The target is a bacterial ferredoxin with the sequence: MRVAEVSEIRPGTSKLVVGPFDKPMALFNVNGQIFAINAVCPHRGGPLAAGTLTGSVVGCPWHGWTFDVTTGQPDHPGGHSVAAYDVKVEGGVVYVGWLTR

The starting antibody Fv, numbered sequentially along each chain, is: VH: QVQLVQSGAEVKKPGSSVKVSCEASGVTSNDYSLSWVRQAPGQGLEWMGGILLISGTTNYAQKFQGRVTITADGLTSTVYMELSRLRSEDTAVYFCARGLGGTERIASPFYIWGQGTMVTVSA VL: DIQMTQSPSSLSASVGDRVTITCRASQSVSNRLNWYQQKPGKAPSLLIFSISHSLSGVPSRFSGSGSGTDFTLTISSLQPEDFATYYCQQQYDDPSTFGQGTKVEIK

In silico complex, binder last:
Amino acid sequence: MRVAEVSEIRPGTSKLVVGPFDKPMALFNVNGQIFAINAVCPHRGGPLAAGTLTGSVVGCPWHGWTFDVTTGQPDHPGGHSVAAYDVKVEGGVVYVGWLTR
Amino acid sequence: QVQLVQSGAEVKKPGSSVKVSCEASGVTSNDYSLSWVRQAPGQGLEWMGGILLISGTTNYAQKFQGRVTITADGLTSTVYMELSRLRSEDTAVYFCARGLGGTERIASPFYIWGQGTMVTVSA
Amino acid sequence: DIQMTQSPSSLSASVGDRVTITCRASQSVSNRLNWYQQKPGKAPSLLIFSISHSLSGVPSRFSGSGSGTDFTLTISSLQPEDFATYYCQQQYDDPSTFGQGTKVEIK
């Protein structure tokens, strides 16, 4: 599914998109590569697309839970994960998840 | 584009109730909230309350407590808002809006909105 | 309830102008401040959330800034399609509340 232009998401920044089945997804540009995770922090629903991105790790702006955006895995042992979605970039356009539907 | 589709306009008498529906097209996740926001003619936006879809937990603005009920039907992906004991000042467009939400709090930006439902309350 | 006060209530501007709209909260709302655009006869649409972040597809001329109680929406170069009413919203405390709106008219 087409969700954004790469030019909308500068390195080190993020963007909120609406993915397949209206799923809210957060896109992150890590050194020119785009990664996608669920936009909803599993703690209390904070917006991960507004989190502080340090390298590949995003901190939720509400309570500071951290996630590696390349994998969806928590940055610390014993933390919770978030869903990570497949991303394809073609012709400067970002596609996420189920591109064929 | 996926949209929230609301039920049609209603004309009601004072003292009655109205029930407005908000249906998501297609299959949706349950990791969001749905809120109701109204707008009286020529006026601004007023949050009435919302529901967390994953838990069914509701939260209402105190102004509407006891008059508003928000319910969800997961089988049809439809959320309902019922407002009772209607008054002329309840004349407004009623919007449903999807926001982010976990298990405990209706929060986050309203990133998808329904088209609105006009409710007119007149004698 | 947290009162949100927008300024100005309306403004007239020309295409290409820089436009600023301010929003003041009666108490701190932390970073839980959003901006919406509403065109006549339409539902609101999300522009900016968490002070300065945007939904994909929102033109880069829209930006948000501020902290705590004082927030600003800026349109760096006004376009004809930006004729609308703009609302700020806090989601820090219940009930979530909106500013009274700022109507932007093209001169």

All structures and binding effects described here come from computation rather than measurement.

The first variant changes VH arginine 98 to serine, VH leucine 100 to alanine and VL serine 56 to aspartate. Predicted binding is much weaker, and the starting design remains the incumbent. No reliable pose emerges, so only the original contacts can guide interpretation. In CDR-H3, Arg98 forms a salt bridge with target Asp22, and Leu100 rests against Pro24, Val40 and Pro47. In CDR-L2, Ser56 hydrogen-bonds to target Glu8, which an aspartate might repel. Any of the mutations could contribute.

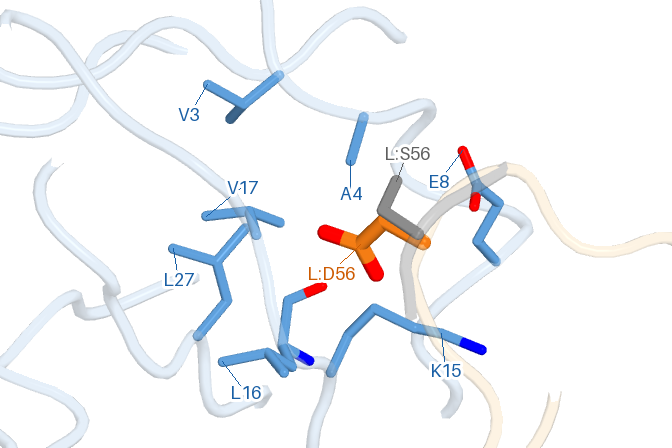
VL serine 56 to aspartate, overlaid on the earlier pose near target Glu8, Lys15 and Leu16, with the old side chain gray, the new one orange and target residues blue. In every panel, a dashed line is a polar contact in that particular model; the discussion ignores those that don't recur across predictions.

Mutating VH serine 108 to aspartate is predicted to weaken binding sharply. This CDR-H3 serine only grazes target Pro47 and Trp62, and the variant cannot be placed with confidence. A charge may be costly beside these largely nonpolar rings.

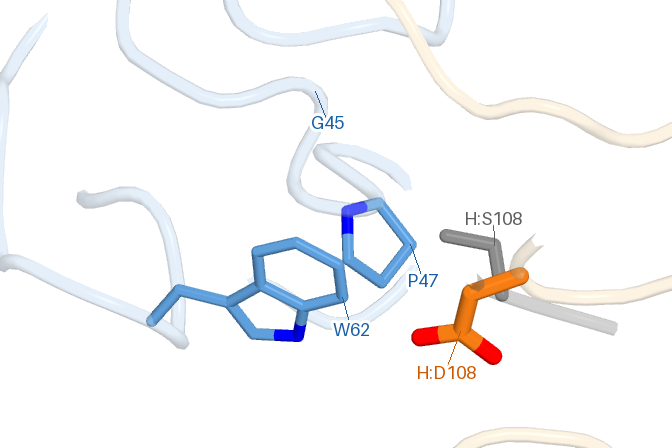
VH serine 108 to aspartate, with target Gly45, Pro47 and Trp62.

With VH glycine 101 changed to isoleucine, predicted binding is far weaker. The glycine, in CDR-H3, lies in light contact with target Val40 and Gly45, and the variant has no dependable pose. A branched side chain may not fit here, or the loop may need a backbone shape that glycine adopts easily.

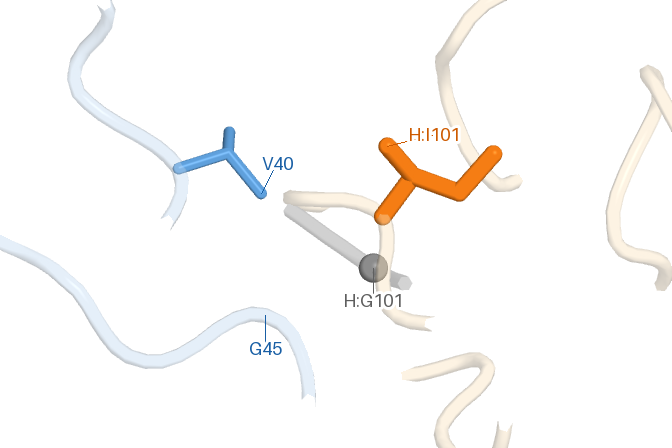
VH glycine 101 to isoleucine, with target Val40 and Gly45.

The next variant carries VH arginine 98 to serine alone. Predicted binding is much weaker, so this mutation by itself is enough to cause a large loss. The pose is uncertain, but serine lacks the charge and reach to pair with target Asp22. At the base of CDR-H3, arginine may also help support the loop.

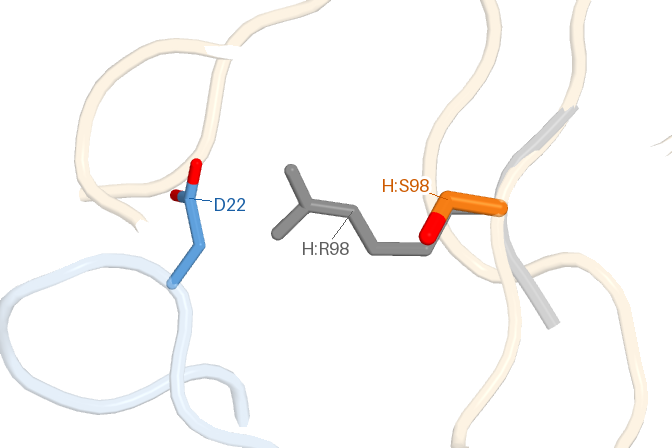
VH arginine 98 to serine, overlaid on the earlier pose beside target Asp22.

Together, VH arginine 98 to proline, VH isoleucine 112 to valine and VL serine 56 to valine are predicted to weaken binding greatly. Again no trustworthy complex results. Proline cannot make the salt bridge, and Val112 offers less surface where isoleucine meets target Val18 and Asp22. The original VL Ser56 hydrogen-bonds to target Glu8 and the backbones of Val3 and Leu16, and valine lacks its hydroxyl. The effects cannot be separated.

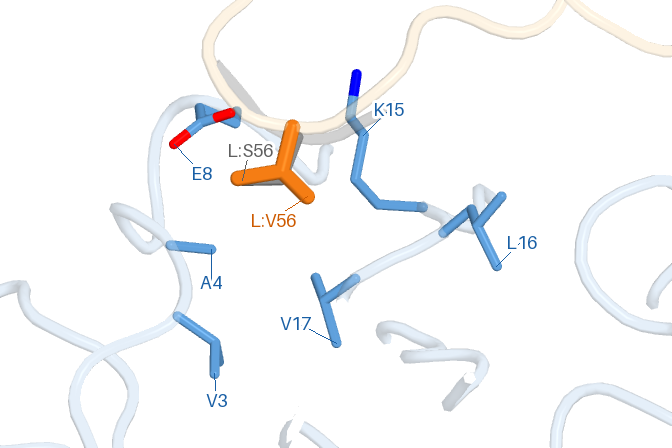
VL serine 56 to valine, overlaid on the earlier pose near target Val3, Glu8 and Leu16.

Another variant combines VH leucine 100 to phenylalanine, VH threonine 103 to glutamate and VL serine 50 to valine. Predicted binding is stronger, and this becomes the incumbent. Phe100 keeps the contacts with target Pro24, Val40 and Pro47 and also reaches Leu16 and Ala39. Glu103 meets target Arg44, whereas threonine has no persistent partner. In CDR-L2, Val50 sits firmly against target Pro47 and Ala50, which serine only brushes.

Fuller nonpolar packing plausibly outweighs the loss of the VH Asp31 hydrogen bond to target Asn38 and the VH Glu104 salt bridge to Arg44, although no single mutation can be credited.

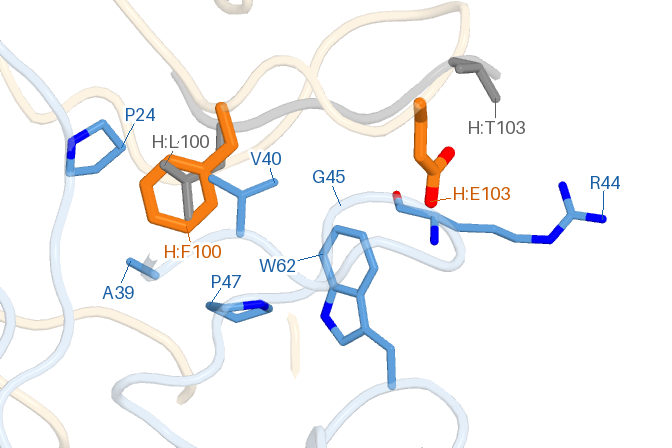
VH leucine 100 to phenylalanine and threonine 103 to glutamate, with target Pro24, Val40, Arg44 and Pro47.

Changing VL arginine 32 to tyrosine is predicted to weaken binding, and the incumbent stays. Both residues lie against target Trp62 from CDR-L1, so the contacts do not explain the difference. Arginine may offer a cation–π interaction with the indole ring that tyrosine cannot supply.

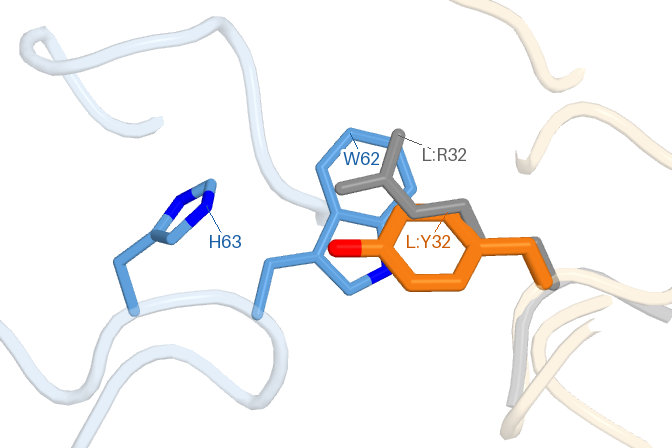
VL arginine 32 to tyrosine, with target Trp62 and His63.

Replacing VH proline 109 with isoleucine is predicted to strengthen binding, and the mutation is carried forward. Proline makes only marginal contact with target Leu16, whereas isoleucine settles against Pro47. Nearby, VH Glu104 regains its salt bridge with target Arg44. The gain may reflect both added hydrophobic contact and a CDR-H3 backbone freed from the proline ring.

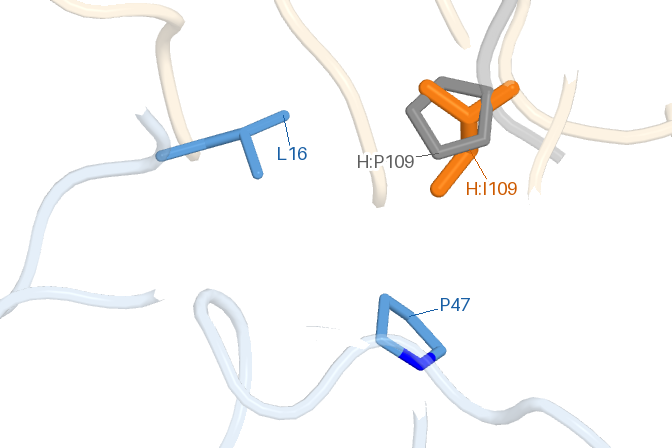
VH proline 109 to isoleucine, with target Leu16 and Pro47.

For VH glycine 101 to serine paired with VL serine 56 to proline, predicted binding is far weaker. Ser101 loses the light contact with target Val40 and Gly45. Pro56 touches target Ala4, Lys15 and Val17 but gives up the hydrogen bonds to Val3, Glu8 and Leu16, as expected of a residue with neither a hydroxyl nor a backbone NH. That loss is a likely cause, though the isoleucine variant suggests that replacing Gly101 may also matter.

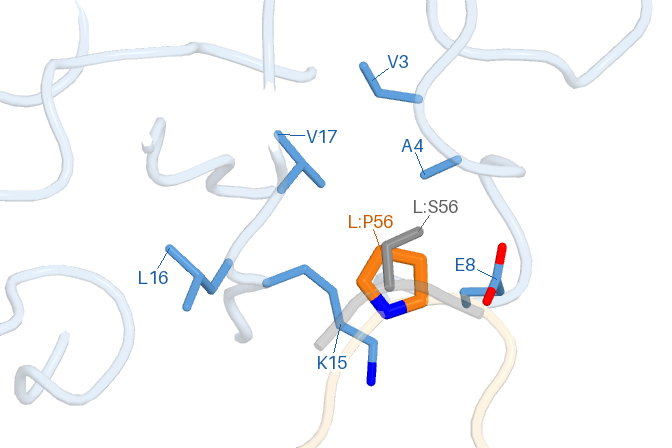
VL serine 56 to proline, with target Val3, Ala4, Glu8, Lys15, Leu16 and Val17.

VH aspartate 31 to glutamate and VH threonine 58 to alanine come next. Predicted binding is stronger, and the variant replaces the incumbent. In CDR-H1, Glu31 gives up aspartate's salt bridge to target Lys23, while position 58 in CDR-H2 has no lasting target contact before or after.

The benefit therefore appears indirect. VH Tyr32 now meets target Pro24, the VH Gly101 backbone hydrogen-bonds to Trp62, and VH Tyr111 hydrogen-bonds to the Asp22 backbone. Meanwhile, VH Thr28 loses a hydrogen bond to the Phe21 backbone and VH Arg98 leaves Asp22, so that salt bridge seems dispensable in this arrangement. Which mutation drives the shift is unresolved.

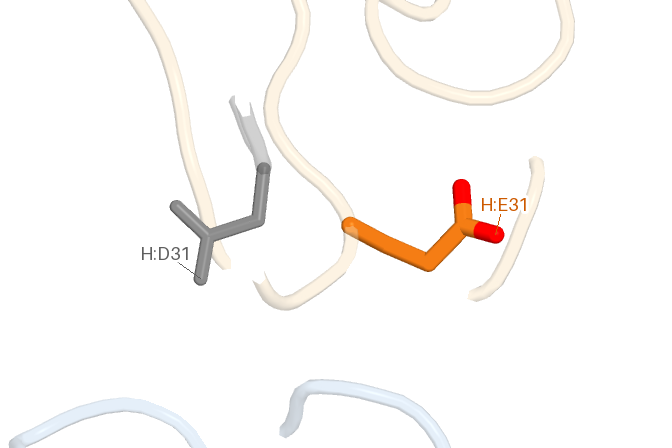
VH aspartate 31 to glutamate, with the old binder overlaid on the new pose and no target residue close enough to draw.

Combining VH asparagine 30 to serine, VL phenylalanine 49 to leucine and VL leucine 55 to phenylalanine leaves predicted binding essentially unchanged, and the incumbent is retained. Position 30 stays clear of the target. Framework residue Leu49 keeps target Leu16 but loses Ala49 and Ala50, while Phe55 in CDR-L2 keeps Leu16 and adds Val18 and a backbone hydrogen bond to Lys15. The VH Arg98 salt bridge returns and VL His53 bonds to the target Ala50 backbone, but VL Ser56 loses its bond to Glu8. Gains and losses may cancel.

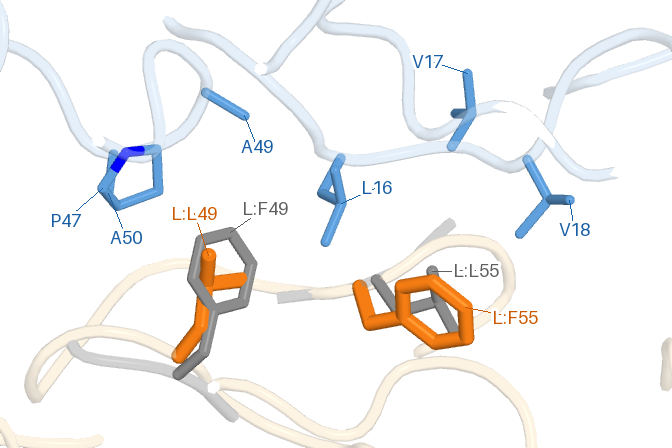
VL phenylalanine 49 to leucine and leucine 55 to phenylalanine, with target Leu16, Val18, Ala49 and Ala50.

With VH serine 33 to threonine and VH leucine 34 to phenylalanine, predicted binding is about the same. Neither CDR-H1 position engages the target consistently in either form, which probably explains the tolerance. The mutations are not kept.

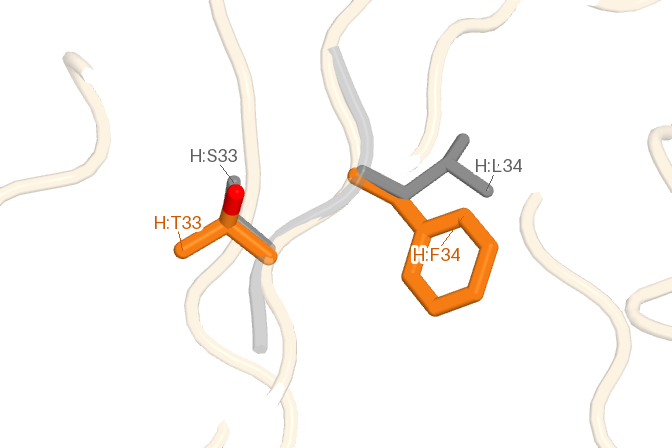
VH serine 33 to threonine and leucine 34 to phenylalanine, with no target residue near enough to show.

VL leucine 55 to phenylalanine together with VL glutamine 91 to phenylalanine is predicted to weaken binding substantially. Locally, contact grows: Phe55 adds target Val18, and Phe91 in CDR-L3 presses against Trp62, which glutamine only skims. However, VH Tyr32 leaves target Pro24, and the hydrogen bonds from VH Gly101 and Tyr111 disappear. The added bulk may displace VH, and a VH Glu31 bond to target Asn38 and the restored Arg98 salt bridge apparently do not compensate.

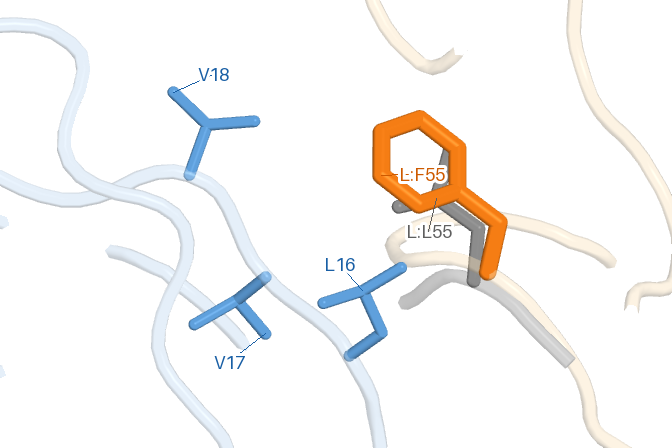
VL leucine 55 to phenylalanine, with target Leu16, Val17 and Val18.

When VH tyrosine 111 becomes phenylalanine, predicted binding is weaker. The CDR-H3 ring still meets target Pro24 but loses Val18 and the hydrogen bond to the Asp22 backbone. The bonds from VH Gly101 to Trp62 and from VL Ser54 to Leu16 also go, although VH Glu31 picks up Lys23 and Asn38. Because only a hydroxyl is removed, that group probably helps anchor the ring and the surrounding interface.

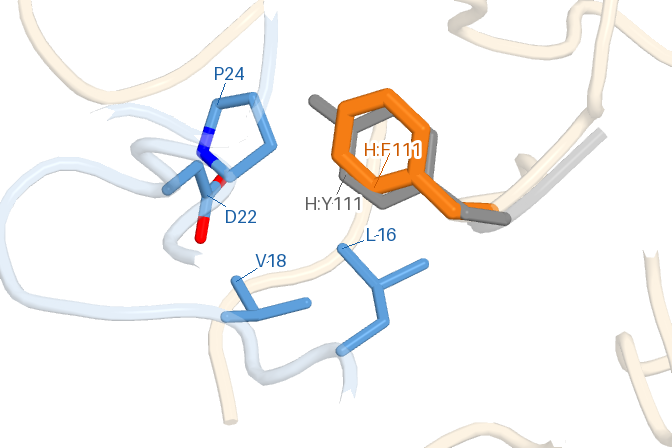
VH tyrosine 111 to phenylalanine, with target Val18, Asp22 and Pro24.

A further variant changes VH tyrosine 32 to asparagine, tyrosine 111 to isoleucine and isoleucine 112 to histidine. Predicted binding is much weaker. Asn32 no longer reaches target Pro24. Ile111 contacts Leu16 and Val18 but loses Pro24 and the Asp22 hydrogen bond, and His112 only skirts Val18 and Asp22, where isoleucine lies firmly against the latter. VL Ser54 also loses its backbone bond to Leu16. Removing both aromatic rings from Pro24 is a plausible cause, but the individual shares are unknown.

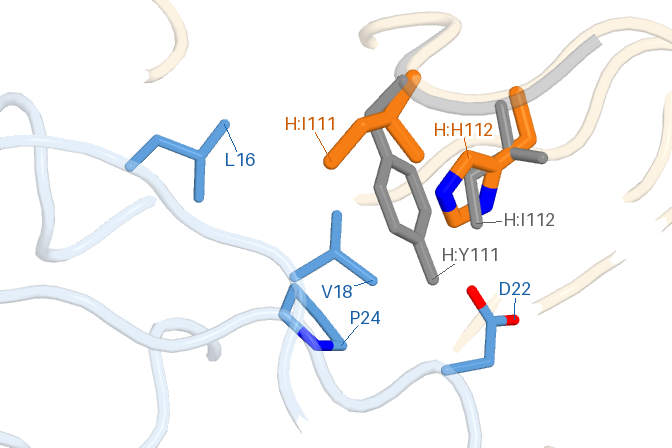
VH tyrosine 111 to isoleucine and isoleucine 112 to histidine, with target Leu16, Val18, Asp22 and Pro24.

On its own, VL leucine 55 to phenylalanine is predicted to weaken binding. The ring adds target Val18 to Leu16, and VH Glu104 lies closer against Arg44, but the interactions of VH Tyr32 with Pro24, Gly101 with Trp62 and Tyr111 with the Asp22 backbone are lost. These losses match those seen alongside Phe91, suggesting that Phe55 disturbs the seating of VH. In the earlier neutral variant, the smaller VL Leu49 may have made room for it.

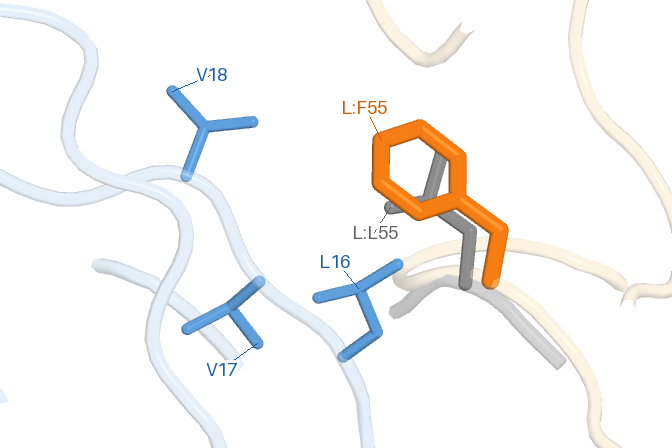
VL leucine 55 to phenylalanine as a single mutation, with target Leu16, Val17 and Val18.

Pairing VH tyrosine 111 to phenylalanine with VL leucine 55 to phenylalanine makes predicted binding far weaker, a larger loss than either causes alone. Both rings contact target Val18, but the hydrogen bond to the Asp22 backbone is gone. Around target Trp62 and Arg44, the VH Gly101 hydrogen bond, VL Val50 contact and VH Glu104 salt bridge are lost, while VH Glu31 gains a bond to Asn38. The two penalties appear to accumulate.

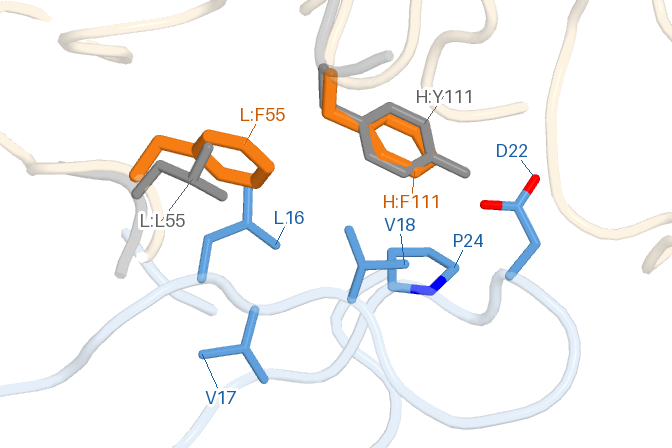
VH tyrosine 111 to phenylalanine and VL leucine 55 to phenylalanine, with target Leu16, Val18, Asp22 and Pro24.

The best design is the last incumbent, which carries VH Glu31, Ala58, Phe100, Glu103 and Ile109 with VL Val50. Its predicted binding is much stronger than that of the starting design, and its interface is modelled with confidence.

Its sequence is: VH: QVQLVQSGAEVKKPGSSVKVSCEASGVTSNEYSLSWVRQAPGQGLEWMGGILLISGTANYAQKFQGRVTITADGLTSTVYMELSRLRSEDTAVYFCARGFGGEERIASIFYIWGQGTMVTVSA VL: DIQMTQSPSSLSASVGDRVTITCRASQSVSNRLNWYQQKPGKAPSLLIFVISHSLSGVPSRFSGSGSGTDFTLTISSLQPEDFATYYCQQQYDDPSTFGQGTKVEIK

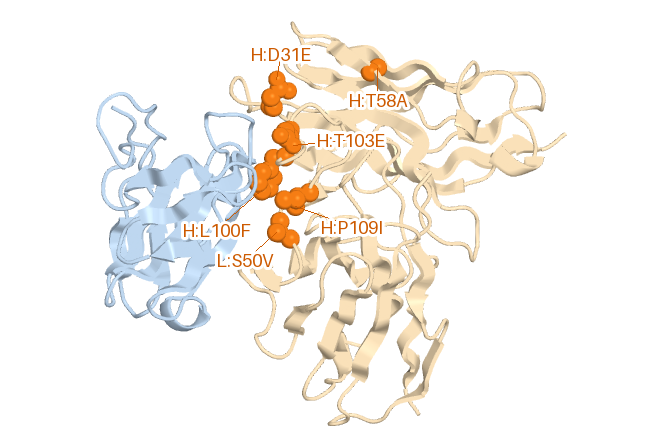
The final complex, with the target pale blue, the binder pale orange and side chains that differ from the start shown as orange spheres.

The predictions favor a binder that covers the nonpolar surface formed by target Leu16, Pro24, Val40, Pro47 and Ala50. Isoleucine at VH 109 helps on its own, while phenylalanine at VH 100 and valine at VL 50 are supported as part of a combination. VL Phe49 and Leu55 flank target Leu16, and VH Tyr32 meets Pro24. VH 111 favors tyrosine, whose ring contacts Val18 and Pro24 while its hydroxyl can bond to the Asp22 backbone.

Around this core, the modelled interface relies on well-placed polar groups. Serine at VL 56 bonds to target Val3, Glu8 and Leu16, and VL Ser54 to Lys15 and Leu16. VH Glu104 pairs with target Arg44, VH Glu103 bonds to His63, and arginine is preferred over tyrosine at VL 32 beside Trp62. Glycine at VH 101 brings the backbone close enough to bond with Gly45 and Trp62.

The predictions disfavor replacing VH Gly101, placing aspartate at VH 108 and removing the VH Tyr111 hydroxyl. They also support keeping VH Arg98, even though its salt bridge is absent from the final model. Phenylalanine at VL 55 is disfavored while VL Phe49 remains, since extra local contact appears to come at the expense of interactions elsewhere.